The target was an E2 ubiquitin-conjugating enzyme, one of the proteins that carry activated ubiquitin on its way to a substrate.

Target sequence: MSTPARRRLMRDFKRLQEDPPTGVSGAPTDNNIMIWNAVIFGPHDTPFEDGTFKLTIEFTEEYPNKPPTVRFVSHMFHPNVYADGGICLDILQNRWSPTYDVSAILTSIQSLLSDPNPNSPANSMAAQLYKENRREYEKRVKACVEQSFID

The site lay across the enzyme's exposed β-strands and took in neighboring loops and the end of its C-terminal helix. A 63-residue minibinder addressed this surface with two helices.

Starting binder sequence: MMTRRERLAIKAAQLIREYRGGSGAARRMALLFLGQMRRVYFPSSEEFIEFLRQVDAADAANQ

Predicted complex (target, then binder):
Amino acid sequence: MSTPARRRLMRDFKRLQEDPPTGVSGAPTDNNIMIWNAVIFGPHDTPFEDGTFKLTIEFTEEYPNKPPTVRFVSHMFHPNVYADGGICLDILQNRWSPTYDVSAILTSIQSLLSDPNPNSPANSMAAQLYKENRREYEKRVKACVEQSFID
Amino acid sequence: MMTRRERLAIKAAQLIREYRGGSGAARRMALLFLGQMRRVYFPSSEEFIEFLRQVDAADAANQ
Repeated sequence: MSTPARRRLMRDFKRLQEDPPTGVSGAPTDNNIMIWNAVIFGPHDTPFEDGTFKLTIEFTEEYPNKPPTVRFVSHMFHPNVYADGGICLDILQNRWSPTYDVSAILTSIQSLLSDPNPNSPANSMAAQLYKENRREYEKRVKACVEQSFID
Repeated sequence: MMTRRERLAIKAAQLIREYRGGSGAARRMALLFLGQMRRVYFPSSEEFIEFLRQVDAADAANQ
């Protein structure tokens, strides 16, 4: 039975196929259109460059009126990513808009990799290193990049 | 320290294996991932296909 959320997700997937953003991809799982797998390539000119990071996206029947839950599966070292892979990003929380689709969500997360928000730390060590010891921050991030090729 | 080419080769080998042995969703994700890899790192499909050929040959010889 098709629901409004499921119909919207089919449109989102079609748009991703027809107009793919550079460096991000996502698709539903076979068993549940409400659960997606996604990949984000680390942005050019960042410590994340060349990383291949996997995510899951879990939707509810309230989509697009409510945001999905997005979580990194790949290990991440980033000021706005929790240890369990959860993401602290305003458009996934209080700045959500029903006009955002999966493409917008993924490109916003990719941009977050380029521009951490130090005022919303989900990982205090990463936030501290980002501000106070950029060299060590980048070393820790590059370890995650290397791991992404193996996982 | 691995080069970019070496890192891409490791990931491509994994994606090829997922494509061959995976379910529909795993195959779809592998193809999407490979498509982005070409889009981001390779100037042409010819160069990417040759890269994949080399990766596949090396993976078959590995183990």

All structures and binding effects described here came from a predictive model, not from experiments.

In the starting complex, binder helix 1 placed R4 and R7 beside the acidic target residue D50, while K11 and Q14 reached the target's C-terminal end. Helix 2 ran across the strands, from A25 and R28 near target D30, through M29, F33 and Q36, to Y41 against target F41. Each mutant was made from the best design so far, called the parent, and compared with it. Substitutions were always in the binder, and residues belong to the binder unless marked as the target's.

The first mutant combined R28->G with V40->H and was predicted to bind worse. In the parent, R28 lay against target F13 and A27, hydrogen-bonded to the backbone of target P28 and formed a salt bridge with target D30, whereas V40 only grazed target T22 and G23. The mutant could not be placed reliably on the target. Glycine removes a side chain and tends to loosen a helix, a plausible cost, although the histidine may have contributed.

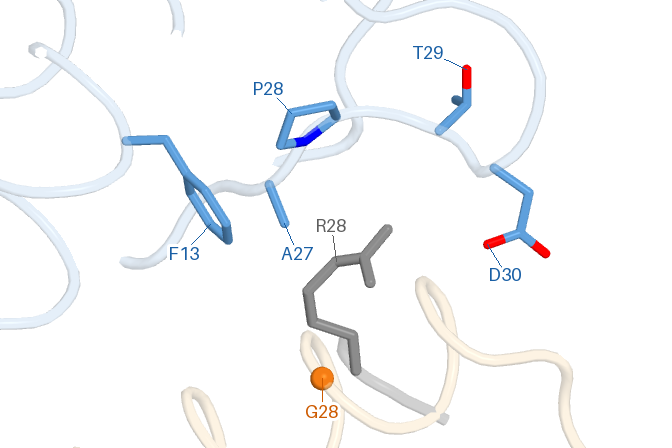
R28->G is shown near target F13, A27, P28 and D30, with the old side chain in gray, the new residue in orange and target residues in blue. Throughout, dashed lines are the polar contacts of just the one model drawn; the text follows the consensus of the predictions, so the two can differ.

Pairing R4->H with R28->K was computed to be unfavorable. R4 had formed salt bridges with target E49 and D50, which a shorter, mostly neutral histidine would struggle to keep. Lysine preserved the charge at position 28 but offered fewer hydrogen-bond donors. No dependable model of the complex emerged, so neither explanation could be checked.

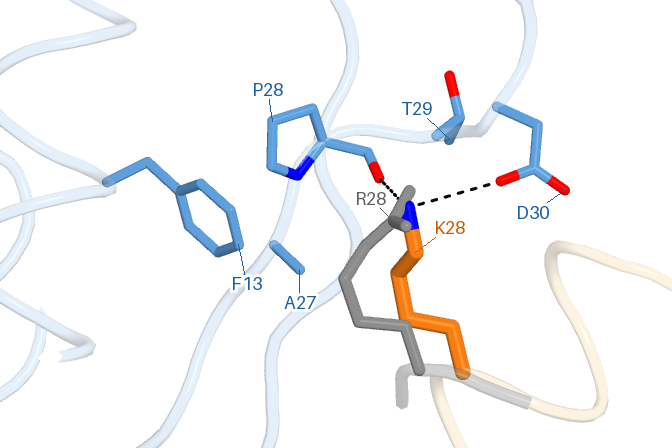
R28->K is shown beside target F13, A27, P28 and D30.

For R7->L with R39->Y, the predicted effect was negative. R7 had paired with target D50 and E146 while leaning on target F149, and R39 had reached the backbone of target P20 and rested on target T22. The mutant's position was uncertain, but both replacements gave up a long, flexible, charged side chain that probably suited these polar partners.

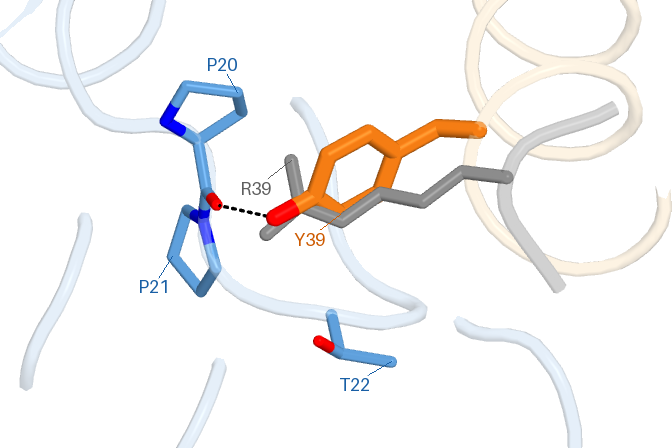
R39->Y appears next to the target loop of P20, P21 and T22.

The substitutions L32->V and R39->Q were together predicted to diminish binding. L32 had only brushed target S25, G26 and A27, and the new contacts could not be assigned. Valine is shorter than leucine and less comfortable in a helix, while glutamine may have fallen short of the target P20 backbone that R39 had reached.

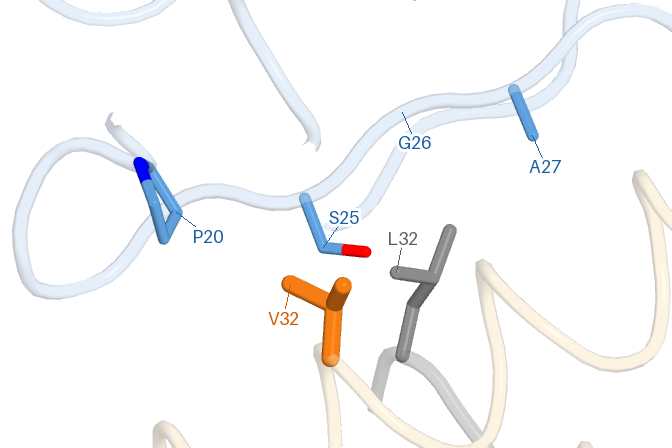
L32->V is drawn with target P20, S25, G26 and A27.

A mutant carrying R7->I and L32->F was predicted to bind worse than the parent. It had no well-defined binding arrangement. Isoleucine could not replace the salt bridges of R7 to target D50 and E146, so the result did not reveal whether a ring at position 32 was itself a problem beside target S25 to A27.

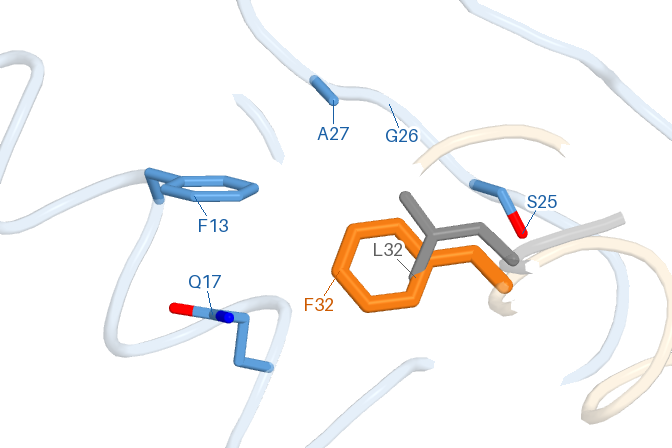
L32->F is shown among target F13, Q17, S25, G26 and A27.

The combination of A26->E and R28->M was computed to be favorable. Position 26, on helix 2, made no lasting contact with the target before or after. M28 kept the packing against target F13 and A27 but lost arginine's salt bridge and backbone hydrogen bond. Methionine may have suited that nonpolar patch, or glutamate may have acted within the binder, but the contacts did not explain the gain. Both substitutions were carried forward in the new parent.

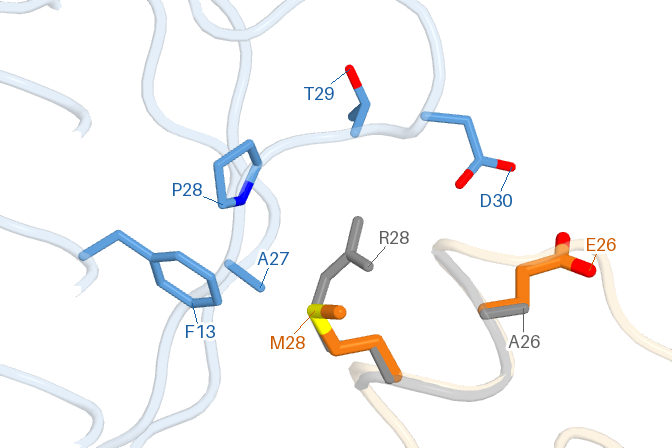
R28->M and A26->E are shown with target F13, A27, P28, T29 and D30.

On its own, A25->S was predicted to be harmless, with no clear benefit. Like alanine, serine sat against target T29 and D30 and hydrogen-bonded to the latter through its own backbone, an interaction that needs no particular side chain. Elsewhere, L32 gained contact with target A27 and F33 with target K54, while M28 lost target F13. The parent was retained.

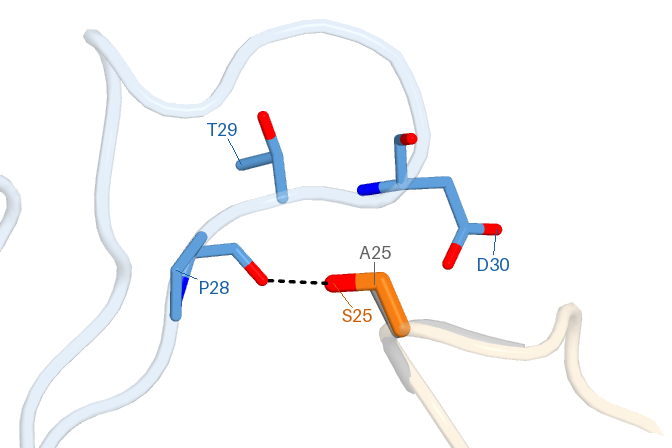
A25->S appears beside target P28, T29 and D30.

Introducing R39->E and Y41->K was predicted to be very harmful. In this parent, R39 rested on target T22, and Y41 lay against target F41 and D50 while hydrogen-bonding to the aspartate. The mutant found no credible placement. Losing the aromatic ring and reversing the charge at position 39 were both possible causes.

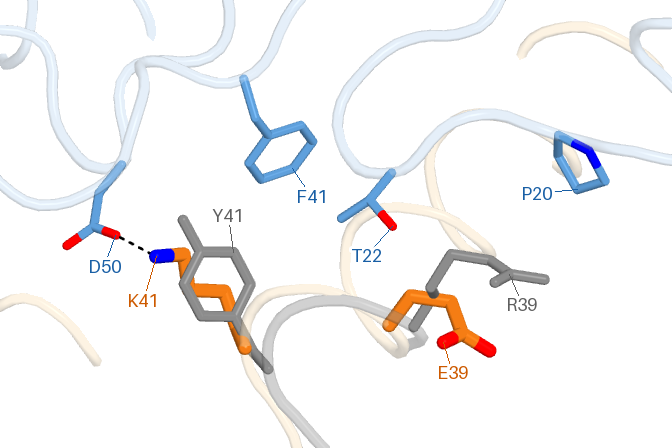
Y41->K and R39->E are drawn with target P20, T22, F41 and D50.

With F33->W and Q36->Y, the predicted effect was strongly negative. F33 had occupied a patch formed by target V39, F41 and T52, and Q36 had hydrogen-bonded to the backbone of target P21, G23 and V24. No trustworthy complex was obtained. Larger rings may have crowded the center of the interface, and tyrosine cannot reproduce the donor and acceptor geometry of glutamine's amide.

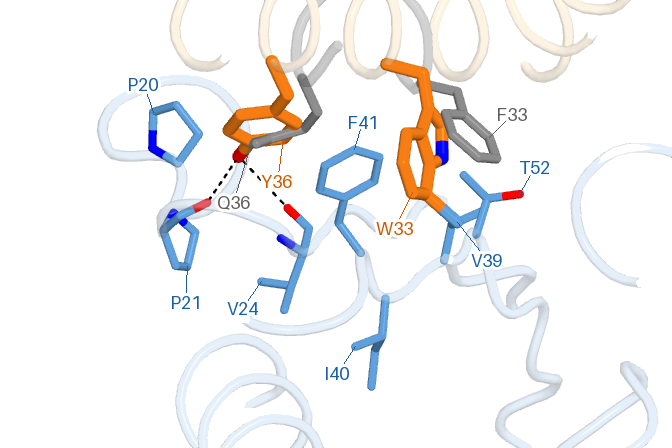
Q36->Y and F33->W are shown against target P21, V24, V39, F41 and T52.

The single substitution Y41->K was computed to be unfavorable. Lysine formed a salt bridge with target D50 but gave up the contact with target F41. Tyrosine apparently served this mixed surface better, offering a ring to one neighbor and a hydroxyl to the other. The loss was smaller than when R39->E accompanied it, suggesting that the glutamate had added its own cost.

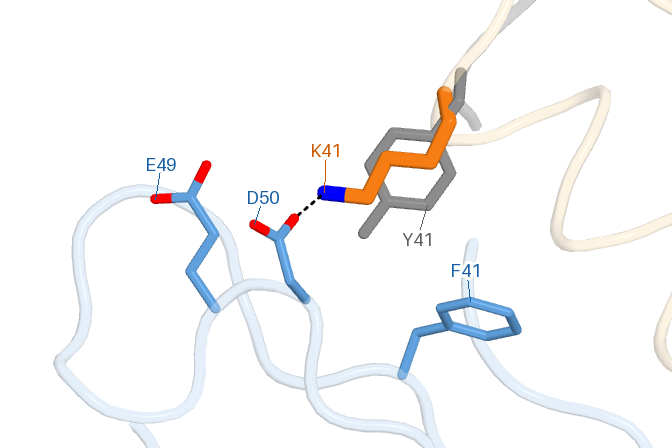
Y41->K is shown near target F41, E49 and D50.

M29->W was predicted to boost binding. Methionine had lain over target G26, A27, N37 and A38. Tryptophan kept target N37, reached across to target K54 and V73, and hydrogen-bonded to the backbone of target A38. Its broad ring and NH donor probably suited a strand surface offering both packing and an available backbone partner. On helix 1, Q14 also gained contacts with target I150, although S23 lost a hydrogen bond to target D30. This mutant became the parent.

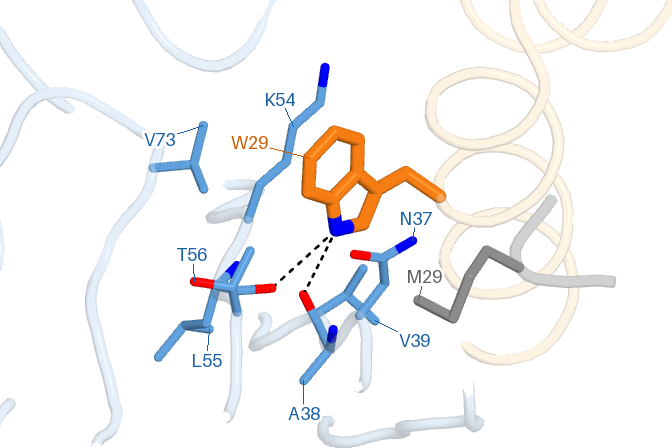
M29->W is drawn among target N37, A38, K54 and V73.

The mutant with W29->Y and L32->Q was predicted to bind much worse. Tyrosine settled on target A27, N37 and A38, much as methionine had, without the backbone hydrogen bond or the reach to target K54 and V73. L32 had by now packed against target S25, G26, N37 and V39, whereas glutamine only skimmed the surface. Helix 1 lost some contacts too. Either substitution could have loosened the fit.

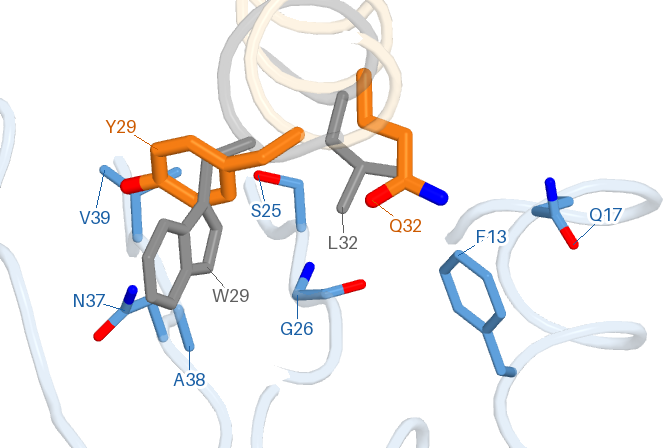
W29->Y and L32->Q are shown with target S25, G26, N37, A38 and V39, with the old binder laid onto the new pose.

Together, R7->Y and F33->M were computed to be highly unfavorable. In the parent, R7 leaned on target F149, and F33 was surrounded by target V39, F41, T52, F53 and K54. The mutant's placement was too uncertain to read. Flexible methionine may have filled that patch less well than a flat ring, though its effect could not be separated from the tyrosine's.

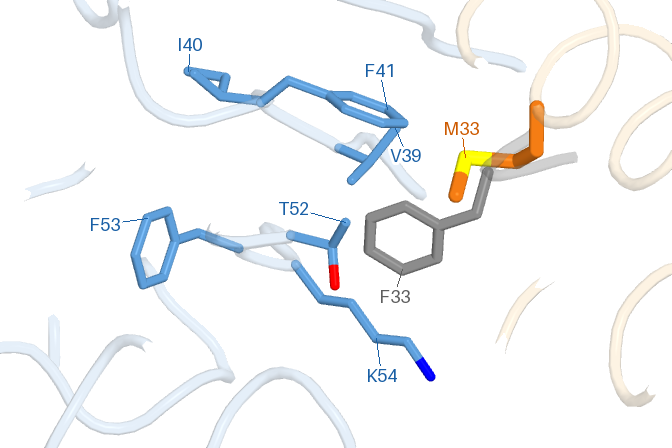
F33->M appears among target V39, F41, T52, F53 and K54.

R7->F alone was predicted to diminish binding. Phenylalanine kept the contact with target F149 and added packing against target D50 and T52, while Q14 lost its hydrogen bond to the backbone of target I150. More contact at one position thus did not ensure a better design. A positive charge probably suited this acidic neighborhood, even though R7 showed no salt bridge in this parent.

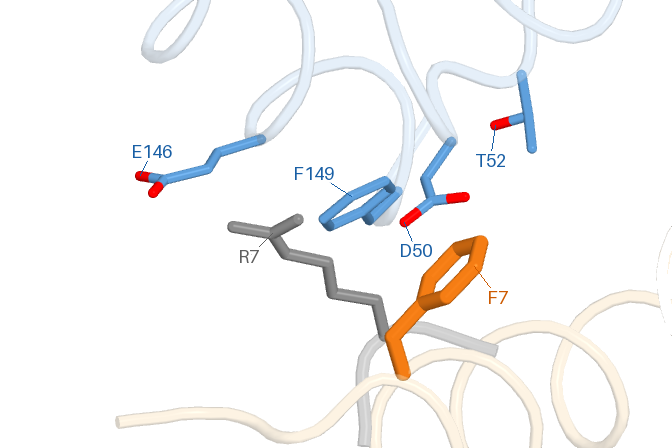
R7->F is shown beside target D50, T52, E146 and F149.

The predicted effect of R4->H with Q36->F was strongly negative. R4 had bridged to target E49 and D50, and Q36 had fitted closely along target G23 to S25 while bonding to the nearby backbone. The model could not settle on a complex. Phenylalanine has no group to make those hydrogen bonds and might have left backbone atoms covered but unpaired, while histidine would likely have weakened the charge pairing.

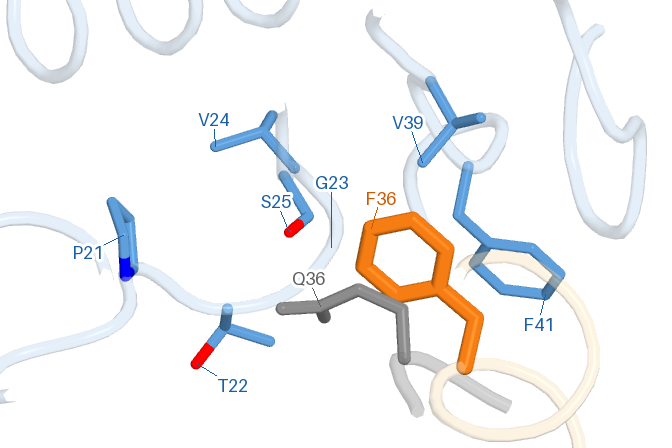
Q36->F is drawn with target P21, G23, V24, S25 and F41.

Combining Q14->I with W29->E was predicted to be very harmful. Isoleucine still touched target I150 but lost the hydrogen bonds to the backbone of target I150 and D151. Glutamate formed a salt bridge with target K54 while surrendering tryptophan's contacts with target N37, A38 and V73. As at position 41, a new charge pair apparently did not repay lost packing and hydrogen bonds.

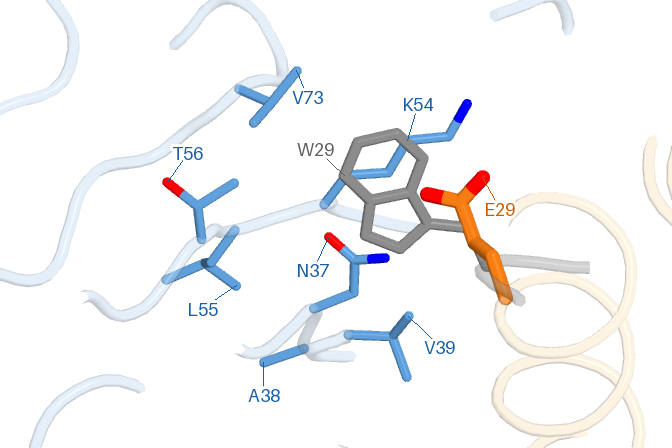
W29->E is shown among target N37, A38, K54 and V73.

A mutant bearing E18->D and L32->Y was predicted to bind far worse. E18, on helix 1, had been in only marginal contact with target K54 and D151, while L32 lay on target S25, G26, N37 and V39. No reliable structure showed what followed. Tyrosine may have been too bulky so close to the strands, and aspartate would have had less reach toward the lysine.

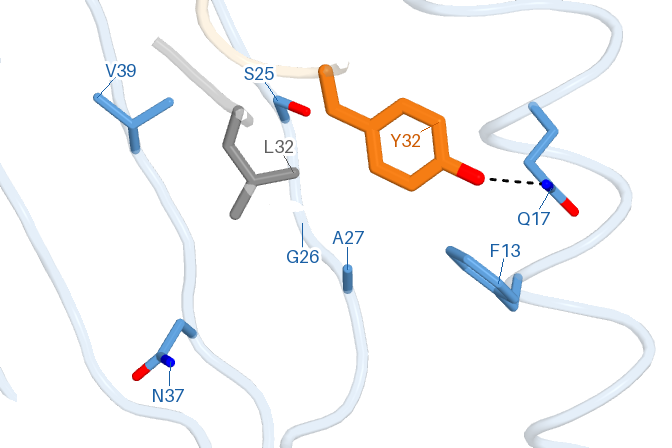
L32->Y appears with target S25, G26, A27, N37 and V39.

M28->R with V40->L was computed to be highly favorable. M28 had touched target A27, P28, T29 and N37. The restored arginine kept the last two, hydrogen-bonded to target N37 and regained the salt bridge with target D30. Leucine packed against target G23 and F41, where valine had hardly reached the surface. In addition, E18 paired with target K54, and W29 extended onto target V39 and L55.

Neither substitution was tested alone, so the credit could not be divided. Arginine's contacts differed from those it made at the start, suggesting that its value depended on neighbors such as W29. Both substitutions were kept.

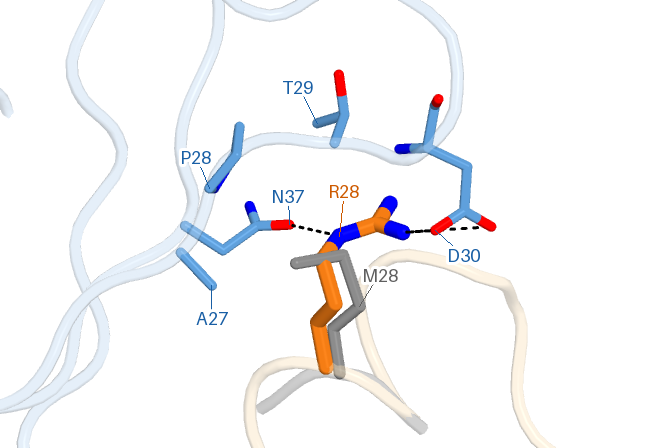
M28->R is shown beside target A27, P28, T29, D30 and N37.

R4->Q and F33->H were predicted to diminish binding sharply. R4 had paired with target E49 and D50, and F33 had covered target V39, F41 and T52 to K54. The mutant had no convincing placement. Glutamine removed a charge facing the acidic loop, and histidine put a smaller, polar ring on a largely nonpolar patch, so either could have been responsible.

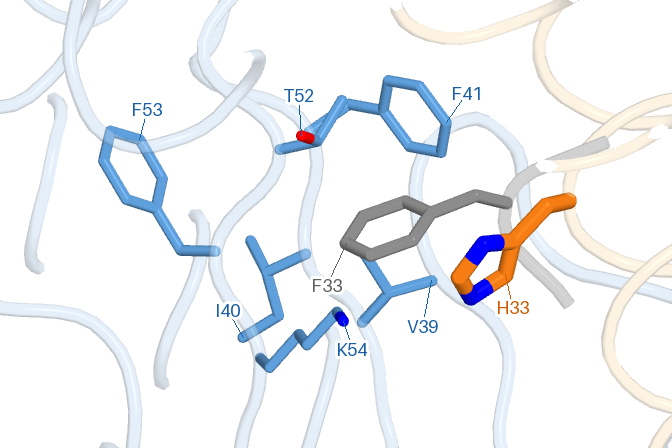
F33->H is drawn among target V39, F41, T52, F53 and K54.

The best design overall was the mutant produced by M28->R and V40->L. It differed from the start by A26->E, M29->W and V40->L, since position 28 had returned to arginine. It was predicted to bind far better than the starting binder, and its interface was modelled with confidence.

Final binder sequence: MMTRRERLAIKAAQLIREYRGGSGAERRWALLFLGQMRRLYFPSSEEFIEFLRQVDAADAANQ

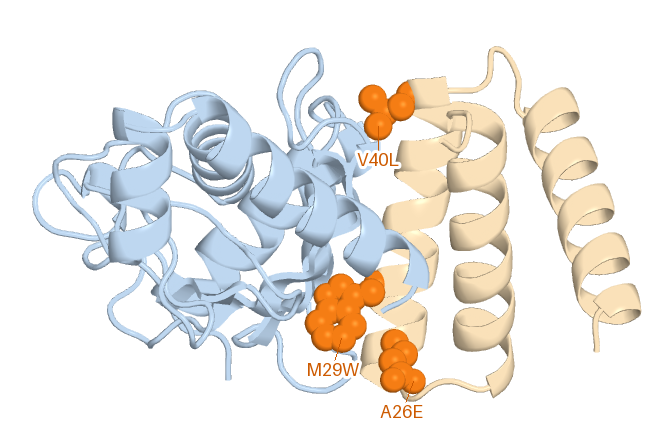
The whole final complex is shown with the target in pale blue, the binder in pale orange and the side chains that differ from the start as orange spheres.

Against this target, the predictions favored a helix that laid well-fitted nonpolar side chains across the strands. Single substitutions gave the clearest support to tryptophan at position 29, which reached target K54 and V73 and bonded to the backbone, and to tyrosine at 41, which served both target F41 and D50. Phenylalanine at 33 and leucines at 32 and 40 completed this surface, although their evidence came from paired substitutions.

Around that core, the favored design used polar side chains with specific partners. Glutamines at 36 and 14 bonded to target backbone, at P21 to V24 and at the C-terminus respectively. Arginines at 4 and 7 faced the acidic patch around target D50, R28 met target D30, R39 reached the backbone of target P20, and E18 paired with target K54. Position 25 accepted either alanine or serine.

The predictions disfavored trading an aromatic contact for a salt bridge and replacing R7 with a hydrophobic residue. Mutants that put rings at 32 or 36, or replaced R4, F33 or R39, were also predicted to bind worse, always with a second substitution present. The preferred binder combined close packing with backbone hydrogen bonds and kept complementary charges around the rim.